# Designing a nanobody against an ABC transporter-related protein

The target is an ABC transporter-related protein, or one domain of it: MKKLVIENVSKYYDKKAILSKINLFVSQNECLGIMGESGSGKSTLAKLIVGLEPFDEGNIIFNKISYKNINKKQLSLIHRKIQLVFQNAFGAVNPKYTVEEVLTEPLKIHYKKEISYEEMKKRAKNFLKKVGLDPEFMSQKSIQLSGGQLQRVCIARALILEPEIIIFDESVSGLDPIIQEQILELLGSLKETMNLTYIFVSHDFEACYCLCDKIAIFENGEIADIIENLDSPIIVKNERIKRILGKAVDFIETIQ

The starting nanobody, numbered sequentially like the target: QVQLQESGGGLVQAGGSLRLSCAASGIDTNDYISAWYRQTPGKQRERIAIIKSSGGTFYVDSVKGRFTISRDDAKNTMYLQMNSLIPEDTAVYYCNLILIEDGIITPFWGRGTQVTVSS

Modelled complex:
């Protein structure tokens, strides 16, 4: 069953096409990988899906809700049911906030009139456990955590609204390789136990291979190819995939 | 051409251990991903363990803590150490190698080796 459908979506910034006629879908409990070079439009697509920015052409459909002519109630639902986890965990949280404050913030924004603060704390503790952190972390400040611990907190923050889709925007990039492996295994387990649907944006094919069911390759704001059946023999005959994956491997160390 | 040959399968009692080997020939790089898959009759092939070119590993929940994937780059051989085996682990086990060269990703498969765990 298709959970999210992207139909002929285009987006422009300053008259420059950032996304051109994107066609993709992700099914319930599937992980769709999105790969490409920096600047290929991957993060822009993530922002369109979560409803943070409007698209210019086409349509996005989530659970039969069309993003065309979307009303405030439907947009609020999308903001709760589709969550985004960013690459830079330290940049995504107030460093003076405790873990409790980070985890309860989404509940205050969306449910402050419906549940008590004590219930928010109970949920925060439960989701902290789901990401493999001791509930005693509730009182620690964000700045006191390792990068891997803070990323687990950011994942728990996304989970606490009980979303249907989570988008990971380079969320494991920059982590120590061992921590990266632990996070990927956590994400795989959460997807299964909580029946989640993932969109995993990364420049790292090996990370996508570990977690994703299919991979869309982006080039210059377009889908160059879709690699399907990663759990089955992969037929690699497409020269476009060859060129894009070569560029994705090499481009990170370009200029600095 | 790259060819993969699994070995080490067989019959083992529940609680026992086996070590599977996958010898790769025709390869001249360490820049590849290796994985072990298994398949029971009437079911789709399941990827259960991955070892990345960096040496990092990934396991599915059903084998985590019991199975260990490893590789010996000098011998171009990949291993799966299977401990605390249960009858549900009975399957044909396949070695998979994903060769990464110049941005090209090329999968290779072994013929498979039978593992049977008796109760």
């Amino acid at each position: 069953m298709k959970k999210l459908v992207i139909e002929n979506v285009s987006k422009y910034y300053d008259k420059k096409a950032i996304l051109s006629k994107i066609n993709l879908f992700v099914s319930q409990n599937e992980c769709l990988g999105i790969m490409g070079e920096s600047g290929s439009g991957k993060s822009t697509l993530a922002k369109l899906i979560v409803g943070l920015e409007p698209f210019d052409e086409g349509n996005i459909i989530f659970n039969k809700i069309s993003y065309k002519n979307i009303n405030k109630k439907q947009l609020s639902l999308i903001h709760r049911k589709i969550q985004l986890v960013f690459q830079n965990a330290f940049g995504a949280v107030n460093p003076k906030y405790t873990v409790e404050e980070v985890l309860t913030e989404p509940l205050k924004i969306h449910y402050k009139k419906e549940i008590s603060y004590e219930e928010m704390k109970k949920r925060a503790k439960n989701f902290l456990k789901k990401v493999g952190l001791d509930p005693e972390f509730m009182s620690q400040k964000s700045i006191q955590l390792s990068g891997g611990q803070l990323q687990r907190v950011c994942i728990a923050r996304a989970l606490i609204l009980e979303p249907e889709i989570i988008i990971f925007d380079e969320s494991v990039s920059g982590l120590d390789p061992i921590i990266q492996e632990q996070i990927l295994e956590l994400l795989g387990s959460l997807k299964e136990t909580m029946n989640l649907t993932y969109i995993f944006v990364s420049h790292d094919f090996e990370a996508c291979y570990c977690l994703c069911d299919k991979i869309a390759i982006f080039e210059n704001g377009e889908i160059a190819d879709i690699i399907e059946n990663l759990d089955s023999p992969i037929i690699v005959k497409n020269e476009r995939i060859k060129r894009i994956l070569g560029k994705a491997v090499d481009f990170i160390e370009t200029i600095q | 051409q790259v060819q993969l040959q699994e070995s080490g399968g067989g019959l083992v009692q529940a609680g026992g251990s086996l070590r599977l080997s996958c010898a790769a020939s025709g390869i001249d790089t360490n820049d590849y991903i290796s994985a072990w898959y298994r398949q029971t009759p009437g079911k789709q092939r399941e990827r259960i363990a991955i070892i990345k070119s960096s040496g990092g590993t990934f396991y599915v929940d059903s084998v985590k803590g019991r199975f260990t994937i490893s590789r010996d780059d000098a011998k171009n051989t990949m291993y799966l150490q299977m401990n605390s085996l249960i009858p549900e682990d009975t399957a044909v086990y396949y070695c998979n190698l994903i060769l990464i060269e110049d941005g090209i990703i090329t999968p290779f498969w072994g013929r498979g080796t039978q593992v049977t765990v008796s109760s």

All structures and outcomes here come from computation, not experiment.

## Ile104→Thr/Pro107→Ser

What does this pair do to binding? It is predicted to impair binding severely. Neither CDR3 residue holds the target steadily beforehand, and the variant has no reliable pose, so contacts cannot explain the loss. The starting design stays.

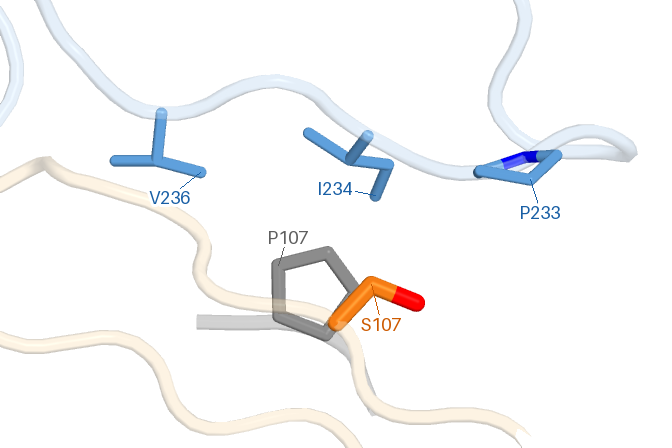
Pro107→Ser overlaid on the earlier pose, with the old side chain gray, the new one orange and target Pro233, Ile234 and Val236 blue. Here and below, any dashes link polar atoms that lie close in one sampled model; the description keeps to bonds found in a majority of the models.

## Ile98→Phe/Gly103→Ser/Ile105→Met

Would you keep this variant or drop it? Drop it; predicted binding suffers badly. In CDR3, Ile98 rests on target Tyr209 and Ile105 on target Phe205 and Leu245, while Gly103 grazes the surface. Larger side chains may fit this hydrophobic patch poorly, but no dependable pose emerges to show it.

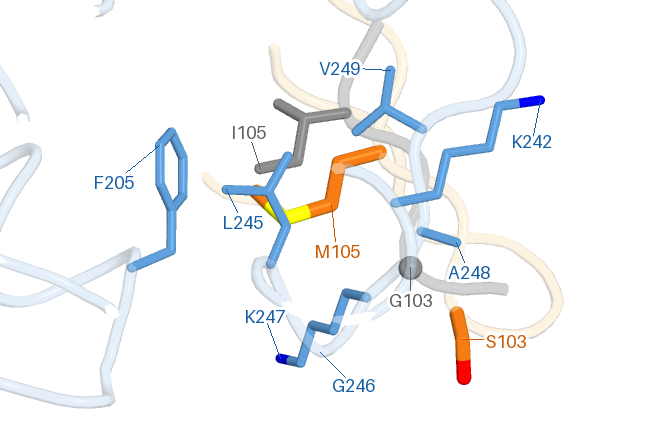
Ile105→Met and Gly103→Ser near target Phe205, Lys242 and Leu245.

## Asp31→Asn/Lys52→Arg/Ile98→Val

Do these substitutions make the association less stable? No, it is predicted to become more stable, and this is now the best design so far.

In CDR1, Asn31 removes a negative charge near target Glu206. In CDR2, Arg52 keeps lysine's packing on target Glu206 and Cys210 and adds salt bridges to Asp204 and Glu206. Val98 touches target Phe205 as well as Tyr209. Better charge matching probably helps, though no substitution is tested alone.

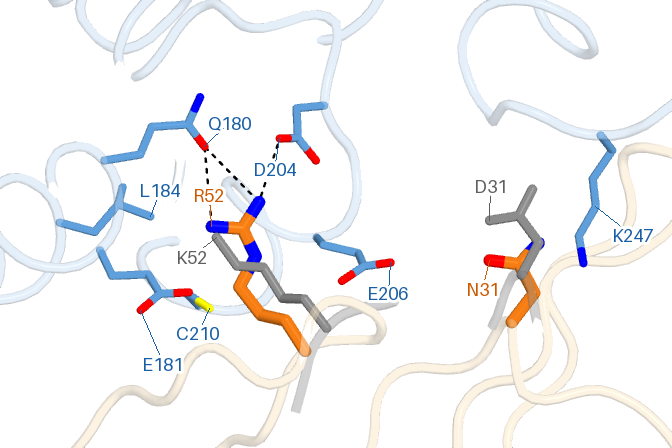
Lys52→Arg and Asp31→Asn with target Asp204, Glu206 and Cys210.

## Ile104→Thr/Pro107→Asn

Is this variant affinity-enhancing, affinity-reducing or neutral? It is predicted to enhance affinity, and both substitutions carry forward.

Thr104 trades a faint touch on target Ile234 and Ile235 for packing on Lys237. Pro107 lies against target Leu230, Asp231 and Ser232, whereas Asn107 hydrogen-bonds to the backbone of Ser232 and Ile234 and pairs its own backbone with Ile234. Unlike proline, it has a backbone NH to offer this strand. That alone may not suffice, since serine also has one and fared poorly in the starting design.

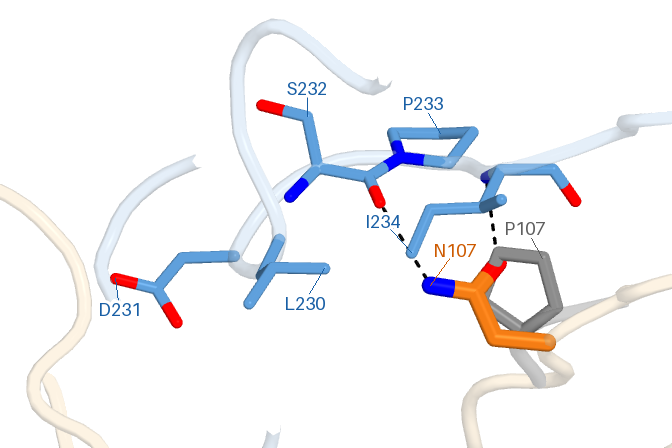
Pro107→Asn beside target Ser232, Pro233 and Ile234.

## Thr57→Val/Gly103→Leu

How does binding respond to this pair? It is predicted to weaken greatly, so neither is kept. CDR2 position 57 only brushes target Glu181 and Glu185 either way. Leu103 reaches target Lys247 and Ala248, but the pose shifts, and the binder loses packing on Phe205, Ile234 and Lys237. Glycine's small size may let CDR3 settle there.

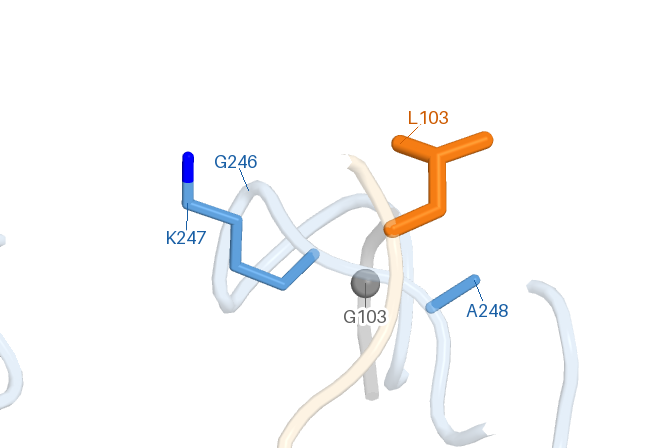
Gly103→Leu near target Lys247 and Ala248, with the old binder overlaid on the new pose.

## Ser34→Gly/Ile100→Leu

Should this variant be kept? No; predicted binding suffers. CDR1 position 34 makes no lasting contact in either form. In CDR3, Leu100 stays on target Phe205 but swaps Leu245 for Glu206, a poorer partner for a hydrophobic side chain. Backbone bonds to target Ile234 and Val236 also disappear, suggesting that CDR3 loosens.

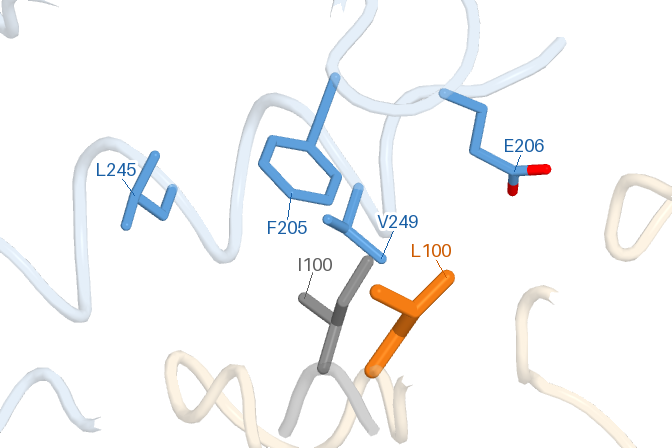
Ile100→Leu among target Phe205, Glu206 and Leu245.

## Arg52→Lys/Gly103→Asp/Asn107→Tyr

Is the association less stable with these substitutions? Yes, it is predicted to be far less stable, and they are discarded. They remove the arginine that engages target Gln180, Asp204 and Glu206, add charge at Gly103, and put a bulky ring where Asn107 meets the target's backbone. With no trustworthy pose, their effects cannot be separated.

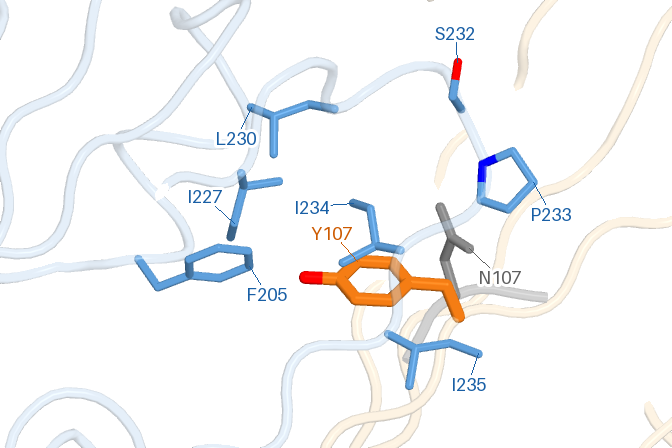
Asn107→Tyr overlaid on the earlier pose, near target Ser232, Pro233 and Ile234.

## Ser53→Thr/Phe58→Leu/Asp102→Tyr

How would you classify this variant's effect on affinity? Strongly reducing, by prediction, so it is dropped. In CDR2, Ser53 hydrogen-bonds to target Glu206, and Phe58 covers target Leu184, Glu185 and Cys210. CDR3's Asp102 hardly reaches target Lys242. Leucine may cover less than the ring does, but the variant's placement is too uncertain to tell.

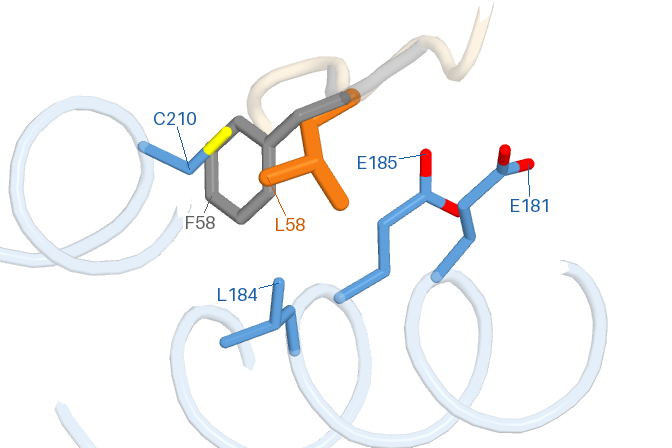
Phe58→Leu overlaid on the earlier pose, against target Leu184, Glu185 and Cys210.

## Arg52→Leu/Ser53→Asp/Gly56→Tyr

What do these CDR2 substitutions do to binding? They are predicted to impair it sharply and are left behind. No credible pose remains. Leucine cannot make Arg52's salt bridges, and Asp53 would bring negative charge toward target Glu206, both plausible costs. Gly56, which skims target Glu181, also gains considerable bulk.

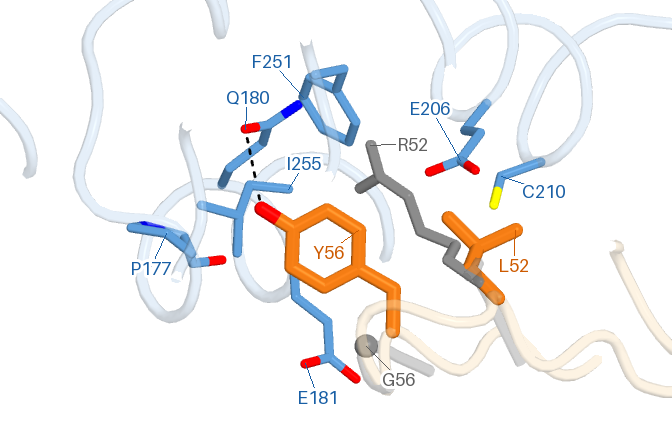
Arg52→Leu and Gly56→Tyr near target Gln180, Glu181 and Glu206.

## Gly56→Phe/Thr106→Asp

Keep this pair or drop it? Drop it; expected binding falls steeply, with no settled pose. Gly56 only skims target Glu181, and CDR3's Thr106 only skims target Ile234 and Ile235, so these contacts explain little. The loops may tolerate added bulk or charge poorly here.

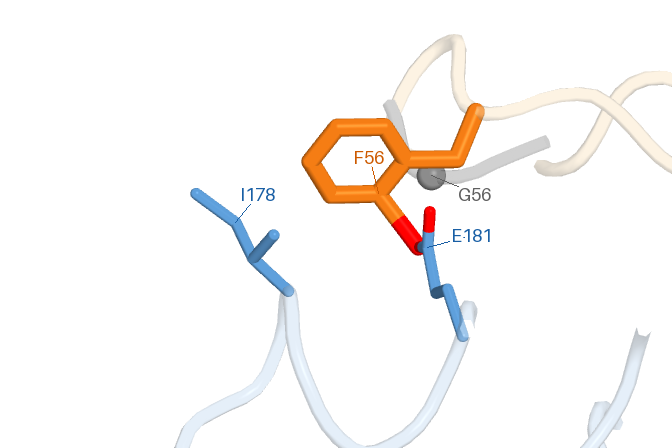
Gly56→Phe beside target Ile178 and Glu181.

## Ile33→Thr/Ser53→Ile

Does this pair destabilize the association? Yes, heavily in the prediction, so it is set aside. CDR1's Ile33 lies against target Phe205, Glu206 and Tyr209, and threonine offers less hydrophobic surface. Ile53 lacks serine's hydroxyl for bonding to target Glu206. Either could matter, but the variant cannot be placed reliably.

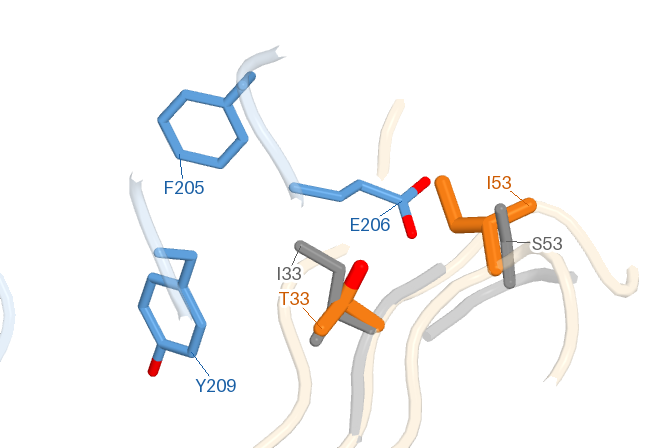
Ile33→Thr and Ser53→Ile overlaid on the earlier pose, with target Phe205, Glu206 and Tyr209.

## Tyr59→His/Asn107→Thr

Would you call this variant enhancing, reducing or neutral? It is predicted to reduce affinity and is not kept. In CDR2, His59 preserves the backbone bond to target Glu185. Thr107 still packs on and hydrogen-bonds to target Ile234, but loses the backbone pairing there, along with contacts to Ser232 and Pro233. The lost pairing may contribute.

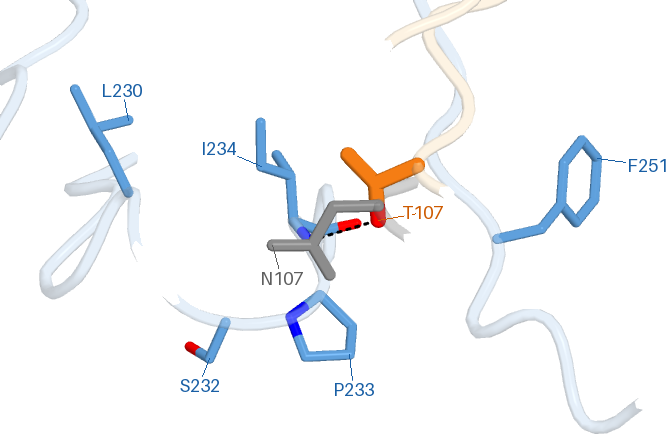
Asn107→Thr beside target Ser232, Pro233 and Ile234.

## Asn96→Tyr/Ile105→Tyr

What do these CDR3 substitutions mean for binding? A large predicted loss, so both are dropped. Asn96 hydrogen-bonds to target Tyr209, while Ile105 nestles among target Phe205, Ile234 and Leu245 and pairs its backbone with Val236. Tyrosines may crowd these sites, though there is no convincing pose to check.

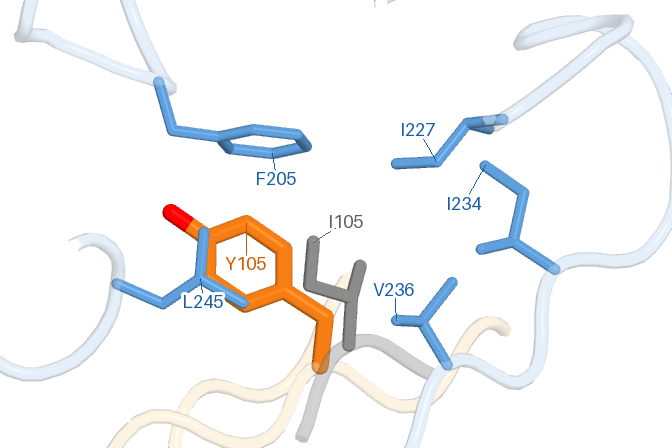
Ile105→Tyr overlaid on the earlier pose, among target Phe205, Ile234, Val236 and Leu245.

## Ser54→Asp/Asn107→Ser

Would you keep or drop this pair? Keep it; predicted binding improves, making this the best design so far.

In CDR2, Asp54 gives up serine's glancing contact with target Glu206. Ser107 loses target Ser232 and Pro233 but retains its packing and hydrogen bonds with Ile234, including the backbone pairing that threonine lacks. Binder Thr57 gains a hydrogen bond to target Glu181. The contacts do not clearly explain the gain, and serine's earlier poor showing at 107 suggests that context matters.

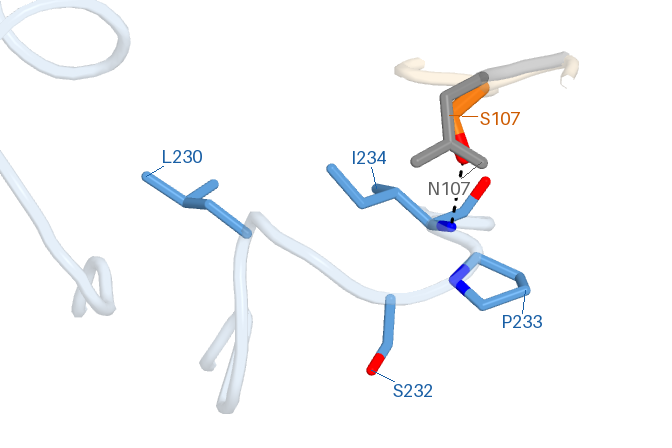
Asn107→Ser beside target Ser232, Pro233 and Ile234.

## Ile50→Met/Tyr59→Phe

Do these CDR2 substitutions make the association less stable? Yes, much less stable by prediction, and they are not kept. Met50 touches target Tyr209 and Cys210 as isoleucine does, but Phe59 loses the backbone bond to target Glu185. The pose moves, and framework Arg47 lets go of target Cys212 and Asp231. Even conservative substitutions appear able to unseat the binder.

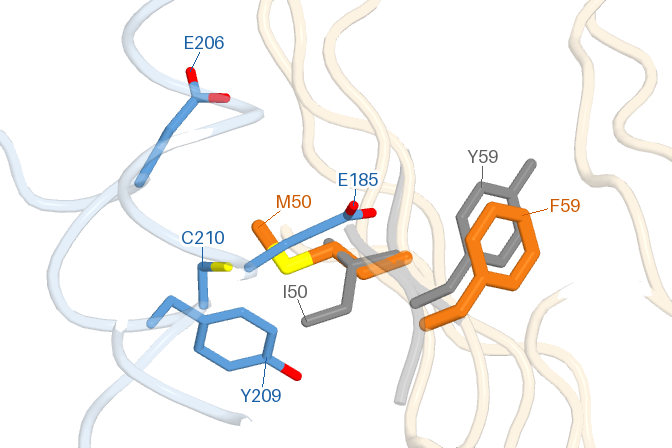
Ile50→Met and Tyr59→Phe with target Glu185, Tyr209 and Cys210.

## What this target wants

The best design overall carries Asp31→Asn/Lys52→Arg/Ser54→Asp/Ile98→Val/Ile104→Thr/Pro107→Ser and is predicted to bind far better than the start, in a confidently modelled pose.

Its sequence: QVQLQESGGGLVQAGGSLRLSCAASGIDTNNYISAWYRQTPGKQRERIAIIRSDGGTFYVDSVKGRFTISRDDAKNTMYLQMNSLIPEDTAVYYCNLVLIEDGTITSFWGRGTQVTVSS

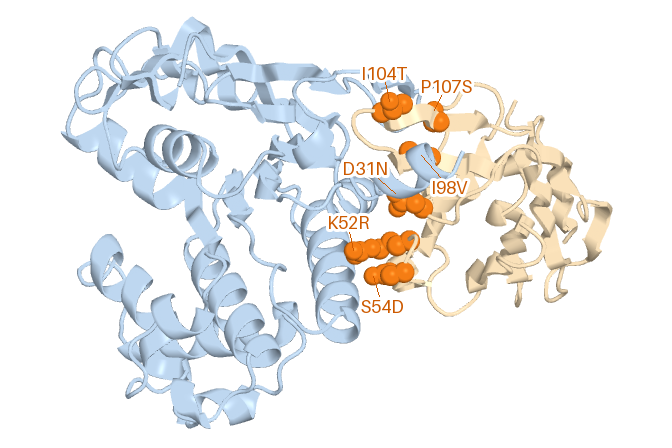
The final complex, with the target pale blue, the binder pale orange and substituted side chains as orange spheres.

The predictions favor aliphatic side chains around target Phe205 and Tyr209, supplied by binder Ile33, Ile50, Val98, Ile100 and Ile105, with Phe58 covering target Leu184 and Cys210. Binder Tyr37, Arg47 and Asn96 add hydrogen bonds to Tyr209.

They also favor positive or hydrogen-bonding partners for the target's acids: Arg52 for Asp204, Ser53 for Glu206, Thr57 for Glu181, Lys64 for Glu185 and Arg47 for Asp231. CDR3 does best with its backbone paired along target Ile234, Val236 and Asn238, using glycine at 103 and serine or asparagine at 107.

Because substitutions come in groups, the cautions are tentative: avoid enlarging binder Gly56 or Gly103, putting aromatic rings at 96, 98, 105 or 107, or replacing Arg52 or Ser53.